An aspartate on a loop of the target, a formyltetrahydrofolate deformylase from Gammaproteobacteria, marks the site studied here. It lies beside a lysine and faces CDR3 of a nanobody binder, while neighbouring strands and a helix complete the surface. All structures and outcomes described are computed predictions, not experimental measurements.

Target sequence: MKLKLTPTQNLCVGFLESGYELIQLDEQFFFVKGDRRQKVLPKTLEALVNRGALLHQKDGSYCLTDEFMEHRRRMRSPDSAQAIRH

Starting nanobody: EVQLVESGGGVVQPGRSLRLSCAASGFSVRWNAMHWVRQAPGKGLEWIGNILLAGRTEYNPSLKSLVTISRDDSTNTLYLQMNSLRAEDTAIYYCARAQRVYNSSGEVEHEIYWGKGTLVTVSS

Computed backbone of the complex, before any changes:
Amino acid sequence: MKLKLTPTQNLCVGFLESGYELIQLDEQFFFVKGDRRQKVLPKTLEALVNRGALLHQKDGSYCLTDEFMEHRRRMRSPDSAQAIRH
Amino acid sequence: EVQLVESGGGVVQPGRSLRLSCAASGFSVRWNAMHWVRQAPGKGLEWIGNILLAGRTEYNPSLKSLVTISRDDSTNTLYLQMNSLRAEDTAIYYCARAQRVYNSSGEVEHEIYWGKGTLVTVSS
């Protein structure tokens, strides 16, 4: 898994972690939550899939991969977070 | 004006290979979850597999050693390669697009757009 994400890619992951749903309207893609909408380019989604962070599912939806979520969980461990602070 | 048109079906002998095509218009196959599904005479639909963003594929486990799905983004065409064909592979083969869309009530739902189908008959 390629874990280094660009700032834009990190923002997209952040939307998914915050409960946004990725919806397609014709050839345009949006993160949606309630009344909020944020456009995303499909090439950004493709890049996240190639890096192993995003899974494009058979019903057309998207979610973070188990491998990516496990990696972030290890990076956010109390020991790791404490080390970064110092 | 979304269209999906399958082709390449016909009569083929057992043990042979066949490649089906699905020509898409009105949208880009590159950005969409695309599927192959078949229906044998008198049977229900059987999912064959898909091709997703970045060219990732998944297959029905019972068929995965016999089929390969690919696409050509420049011609907007999806392919199904089938090998070692058997009489039980006789079916109408469909390509399909799966999306999550808003309906008229503003709710998110799954939409499947089906092609017209192409008949494959495996016979001696």

Residues are numbered sequentially along each chain, not by an antibody scheme. Each variant is built on the running best, initially the starting nanobody, and compared with it. All substitutions are in the binder.

## Variant 1: R100Y

Carrying R100Y, the binder is predicted to bind less well than the running best. Arg100 in CDR3 forms a salt bridge with target Glu21 and rests against target Ser61. With tyrosine, no reliable binding pose emerges, plausibly because a neutral ring cannot replace the charge pairing. Arg100 stays.

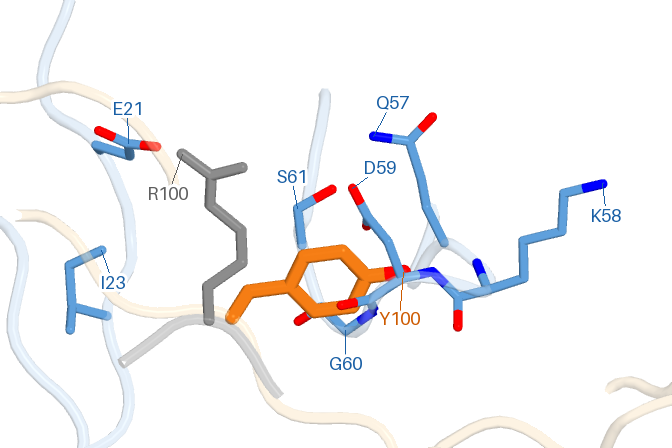
R100Y laid onto the earlier pose, with the old side chain gray, the new one orange and target residues, including Glu21, Asp59 and Ser61, blue. In every panel, a dashed line is a polar contact in that particular model; the discussion ignores those that don't recur across predictions.

## Variant 2: H110F

The H110F variant's predicted affinity for the target decreases. His110 in CDR3 lies against target Asp59 and hydrogen-bonds to it. Phenylalanine keeps a ring but offers the carboxylate no polar partner, which may be why the complex cannot be modelled with confidence. The substitution is dropped.

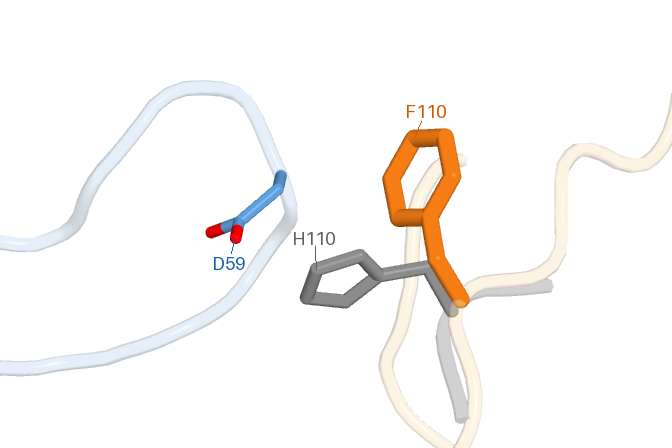
H110F beside target Asp59.

## Variant 3: S28K

With S28K, the binder's modelled hold on the target is neither tighter nor looser. Ser28 in CDR1 hydrogen-bonds to target Glu27, whereas lysine only grazes that residue and forms no salt bridge despite its opposite charge. The serine's bonds therefore appear to contribute little. The running best is unchanged.

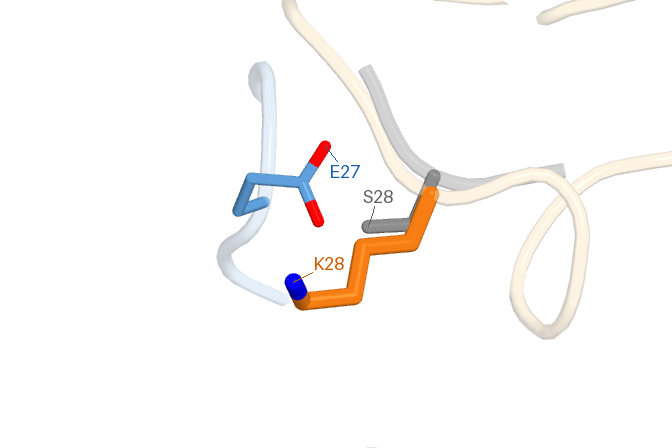
S28K beside target Glu27.

## Variant 4: L53Y

L53Y is predicted to hurt binding. Leu53 in CDR2 nestles among target Leu45, Glu46, His56 and Tyr62, where helix meets strands, and makes a backbone hydrogen bond to that histidine. The tyrosine variant has no dependable pose, suggesting that the recess cannot accept a longer, rigid side chain. Leu53 is kept.

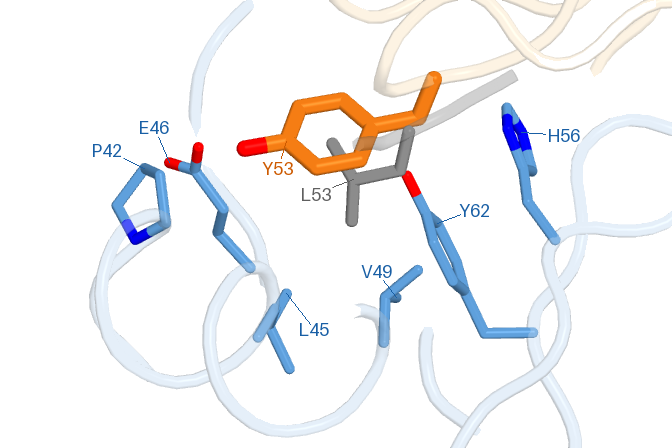
L53Y among target Leu45, Glu46, Val49, His56 and Tyr62.

## Variant 5: A33Q

Carrying A33Q, the binder is impaired in predicted binding. Ala33 in CDR1 lightly touches target His56, Gln57, Lys58 and Gly60. Glutamine leaves the binder's placement uncertain and is not retained. The alanine's sparse contacts may reflect a narrow gap with little room for anything larger.

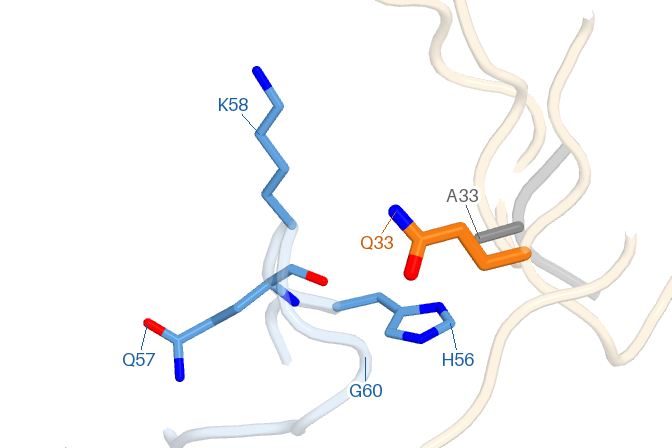
A33Q facing target His56, Gln57, Lys58 and Gly60.

## Variant 6: R100W

The R100W variant's computed affinity falls. Like tyrosine, tryptophan cannot reproduce the salt bridge from binder Arg100 to target Glu21, and no convincing complex results. Aromatic surface seems a poor exchange for a flexible, positive side chain at this CDR3 position, and arginine remains.

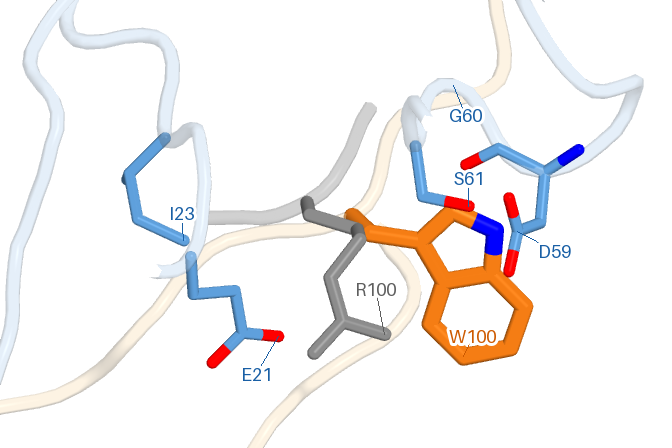
R100W laid onto the earlier pose, near target Glu21, Ile23, Asp59 and Ser61.

## Variant 7: S28E and L53D

Together, S28E and L53D loosen the predicted hold, and neither is kept. The new contacts cannot be assigned reliably. In CDR1, an acid replaces the serine bonded to target Glu27; in CDR2, another replaces the leucine lying against target Leu45 and Glu46. Charge repulsion is possible at both positions, and burying aspartate is probably costly, but the effects are not separated.

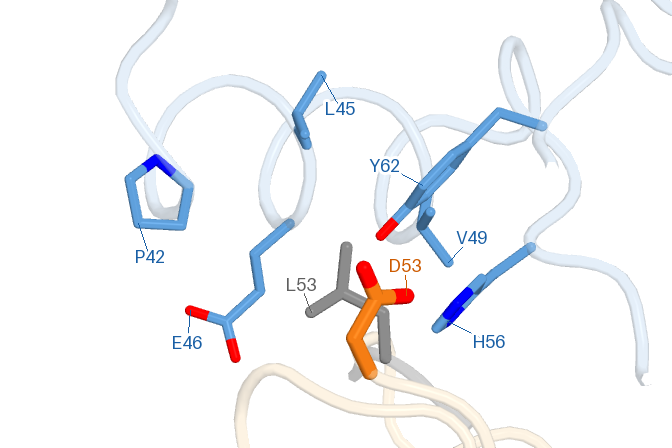
L53D laid onto the earlier pose, among target Leu45, Glu46, His56 and Tyr62.

## Variant 8: N32Y and V108K

N32Y with V108K appears to harm modelled binding. Asn32 in CDR1 hydrogen-bonds to target Gln24, and Val108 in CDR3 makes hydrophobic contact with target Ile23. The variant has no well-defined pose. Crowding by tyrosine, a lysine charge beside a nonpolar surface, or both could be responsible. The pair is discarded.

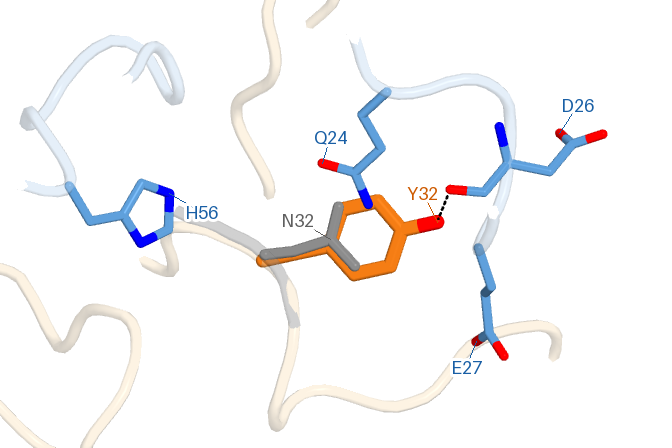
N32Y near target Gln24, Asp26, Glu27 and His56.

## Variant 9: A98Y

Carrying A98Y, the binder is expected to bind more weakly than the running best. Ala98 in CDR3 sits directly against target Asp59. A phenol ring probably cannot fit where a methyl group meets this loop, consistent with the absence of a trustworthy pose. Alanine stays.

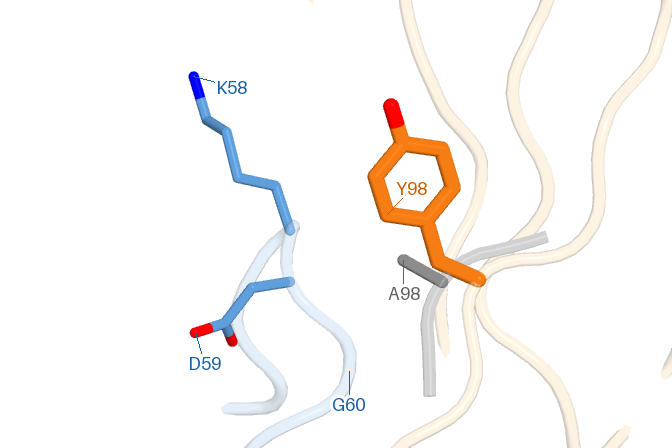
A98Y beside target Lys58, Asp59 and Gly60.

## Variant 10: E58Y and Q99K

For the variant combining E58Y and Q99K, predicted affinity decreases. Binder Glu58 in CDR2 only brushes target Lys58, and Gln99 in CDR3 is similarly marginal to target Gln24, Asp26 and Asp59. The variant cannot be placed confidently, and these faint earlier contacts do not explain the loss. Neither substitution is carried forward.

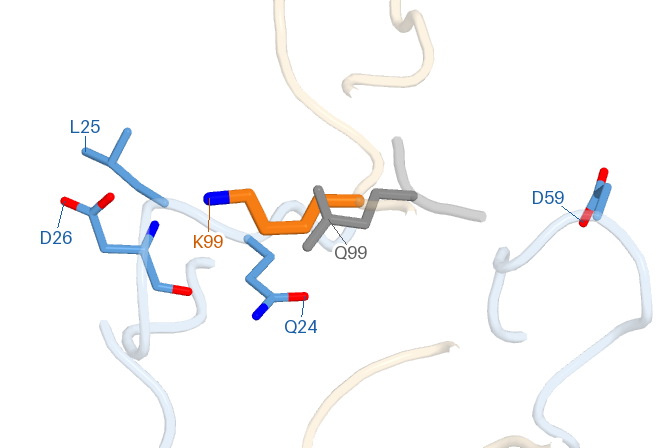
Q99K near target Gln24, Leu25, Asp26 and Asp59.

## Variant 11: Y102L

With Y102L, the modelled hold becomes far tighter. Leucine at this CDR3 position contacts target Ile23 and Val32, just as tyrosine does. Elsewhere, binder Arg100 gains a backbone-to-backbone hydrogen bond with target Gln24, and binder Val108 gains contact with target Glu21. The smaller aliphatic side chain may fit the hydrophobic patch better and let CDR3 settle against the strand. This variant becomes the running best.

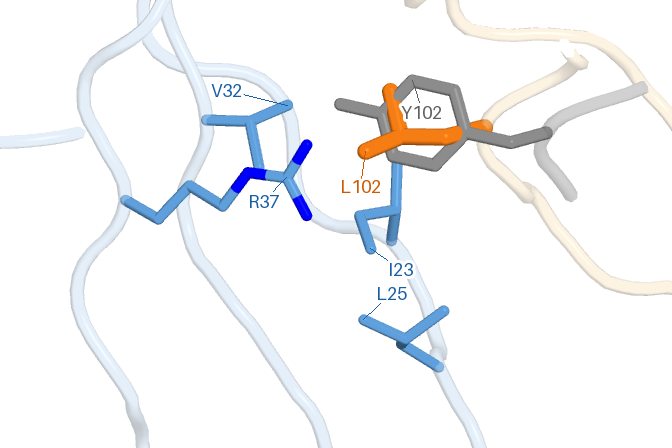
Y102L with target Ile23, Leu25, Val32 and Arg37.

## Variant 12: G26N

G26N seems not to matter for predicted binding. Gly26 in CDR1 scarcely reaches target Glu27, and asparagine makes no persistent contact with the target. The position appears to lie outside the working interface, and the running best keeps glycine.

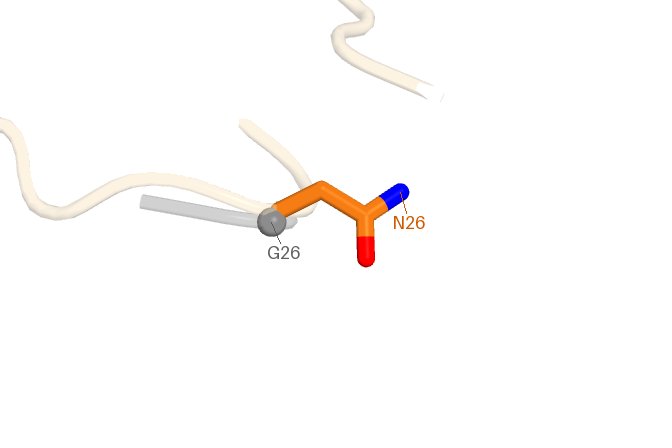
G26N, with no target residue close enough to be drawn.

## Variant 13: Q99V

Carrying Q99V, the binder improves in predicted binding. In the running best, Gln99 of CDR3 now lies against target Gln24 and hydrogen-bonds to it. Valine preserves the packing, while binder Arg97 picks up a hydrogen bond to the same glutamine. The compact, branched side chain may steady the loop while its neighbour satisfies the target's polar group. Q99V is carried forward.

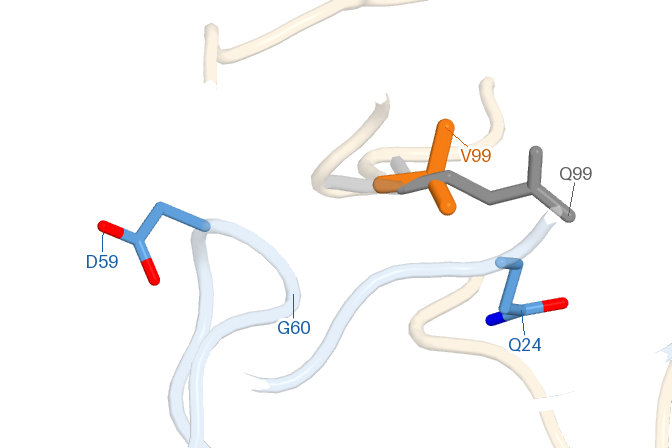
Q99V near target Gln24, Asp59 and Gly60.

## Variant 14: R56N and H110T

With R56N and H110T, computed affinity increases. Position 56 in CDR2 is peripheral at this stage: arginine skims target Leu55, and asparagine skims target Val49. In CDR3, His110 by now only rests on target Asp59, whereas threonine keeps that contact and hydrogen-bonds to the aspartate's backbone. The added bond is a plausible source of the gain, although this variant alone cannot apportion it. Both substitutions enter the running best.

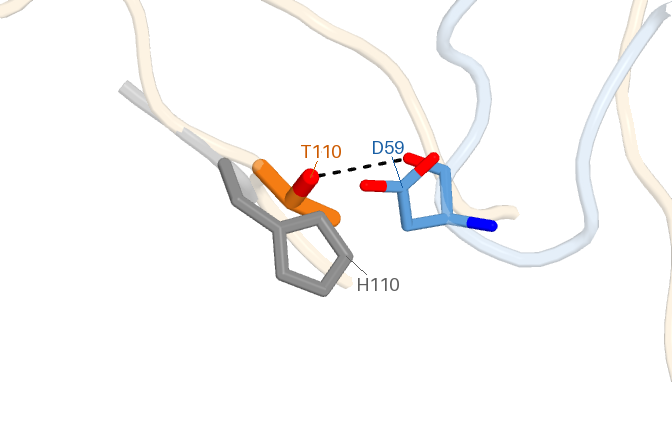
H110T beside target Asp59.

## Variant 15: N32S

N32S loosens the predicted hold on the target. Asn32 in CDR1 hydrogen-bonds to target Gln24, but serine makes only glancing contact with target His56. The bond from binder Arg97 to target Gln24 also disappears. Serine is probably too short to sustain this polar network, so asparagine is retained.

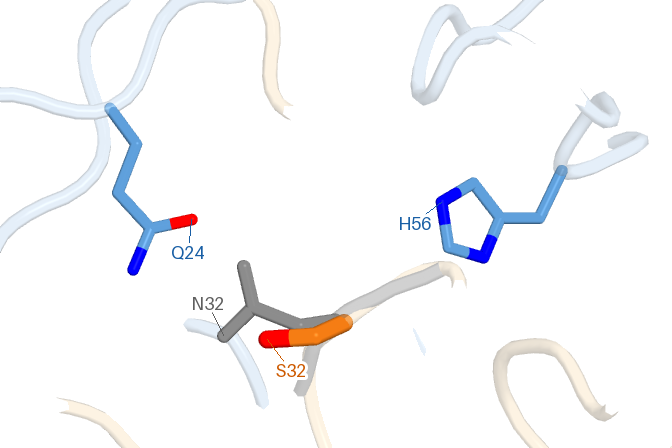
N32S near target Gln24 and His56.

## Variant 16: L102D

L102D is predicted to hurt binding severely. Leu102 in CDR3 covers target Ile23 and Val32, and with aspartate no credible pose remains. A carboxylate pressed against these nonpolar side chains would shed water without gaining a partner, which likely accounts for the large loss. Leu102 stays.

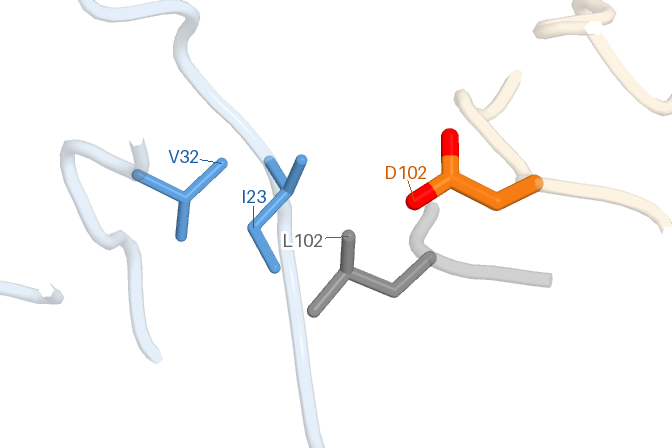
L102D laid onto the earlier pose, beside target Ile23 and Val32.

## Variant 17: H35R and V108L

Carrying H35R and V108L, the binder is essentially unchanged in predicted binding. In CDR1, Arg35 keeps the histidine's hydrogen bond to the backbone of target Lys58 but loses its packing there. In CDR3, Leu108 keeps contact with target Glu21 but leaves target Ile23.

Binder Trp47 also parts from target Lys58, while binder Asn50 meets it. Binder Leu53 reaches target Val49, and binder Arg97 forms a salt bridge with target Glu27. Gains and losses may cancel, and neither substitution is adopted.

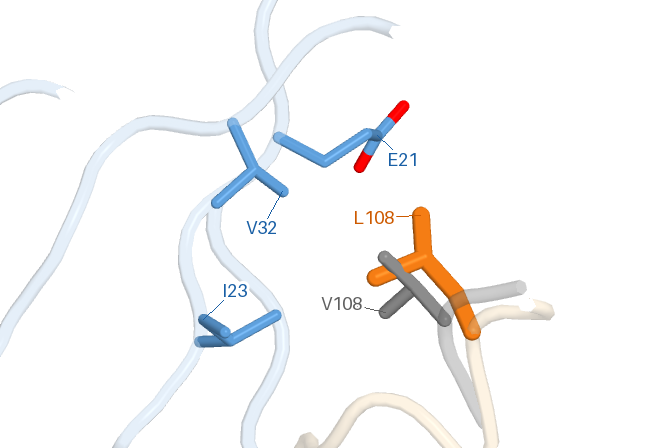
V108L near target Glu21, Ile23 and Val32.

## Variant 18: E58D

The E58D variant's predicted affinity is maintained. Binder Glu58 in CDR2 hardly contacts target Lys58, whereas aspartate forms a salt bridge with it. The bridge brings no evident benefit, perhaps because pairing these charges only repays the cost of removing their water. The running best keeps glutamate.

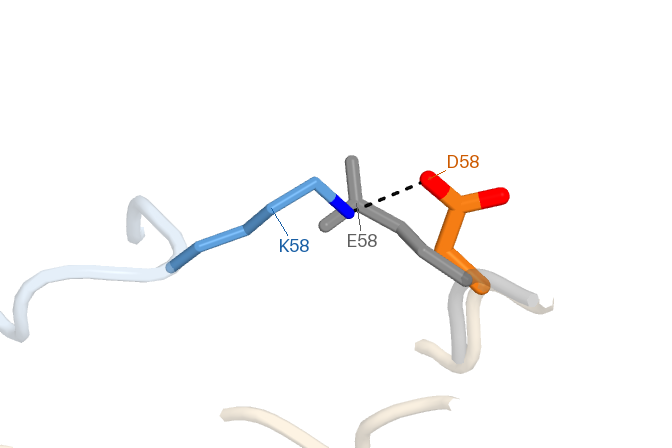
E58D beside target Lys58.

## Variant 19: T110H

With T110H, the modelled hold is looser. Histidine still touches target Asp59 from CDR3 but lacks the threonine's hydrogen bond to its backbone. Binder Arg100 also loses its salt bridge with target Glu21 and its contact with target Gly60, while gaining contact with target Ile23. Because binder Asn56 is unchanged, this reversal isolates an advantage for Thr110, which may help position the arginine. Threonine is kept.

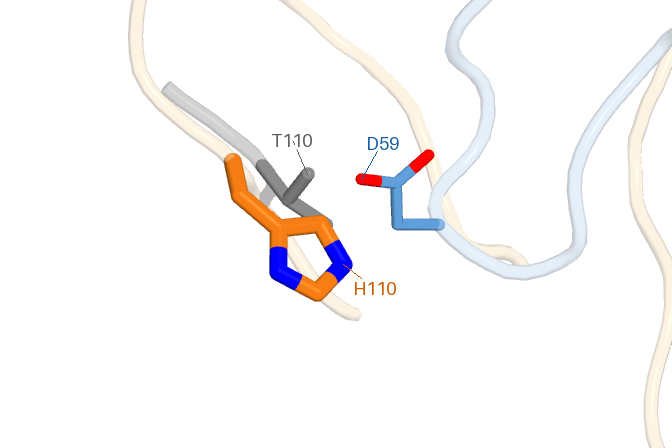
T110H beside target Asp59.

## The overall best design

Variant 14 is the overall best. It carries R56N, Q99V, Y102L and H110T, has a confidently modelled interface, and is predicted to bind far better than the starting nanobody.

Final sequence: EVQLVESGGGVVQPGRSLRLSCAASGFSVRWNAMHWVRQAPGKGLEWIGNILLAGNTEYNPSLKSLVTISRDDSTNTLYLQMNSLRAEDTAIYYCARAVRVLNSSGEVETEIYWGKGTLVTVSS

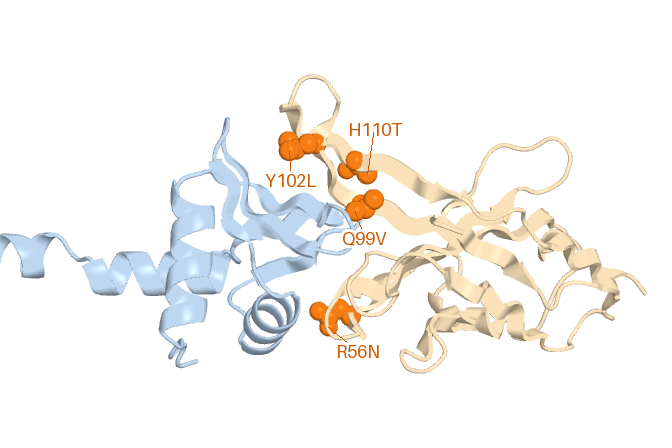
The whole final complex, with the target pale blue, the binder pale orange and side chains that differ from the start shown as orange spheres.

## What the target wants from a binder

The predictions favor a CDR3 that fits closely against the target's strands and aspartate loop. Binder position 102 has the largest effect: over target Ile23 and Val32, leucine is much preferred to tyrosine or aspartate. Compact side chains are also favored at binder Val99, against target Gln24, and binder Thr110, which bonds to the backbone of target Asp59. Position 100 favors arginine, which in the final model bridges target Glu21 and Asp59.

Outside CDR3, the predictions favor binder Leu53 in the recess beside the target helix and binder Asn32 as a polar partner for target Gln24. The final model also places binder Trp31 against target Phe29 and the helix, and pairs binder Arg30 with target Glu46, although neither position is varied. Binder His35 and framework Trp47 contact target Lys58.

The predictions disfavor bulk in place of binder Ala33 or Ala98, aromatic replacements at positions 53, 100 and 110, and negative charge against the hydrophobic patch. The single substitutions G26N, S28K and E58D make little difference to predicted binding, even when hydrogen bonds are lost or a salt bridge forms, so fit at the centre of this site appears to matter more than polar contacts at its edge.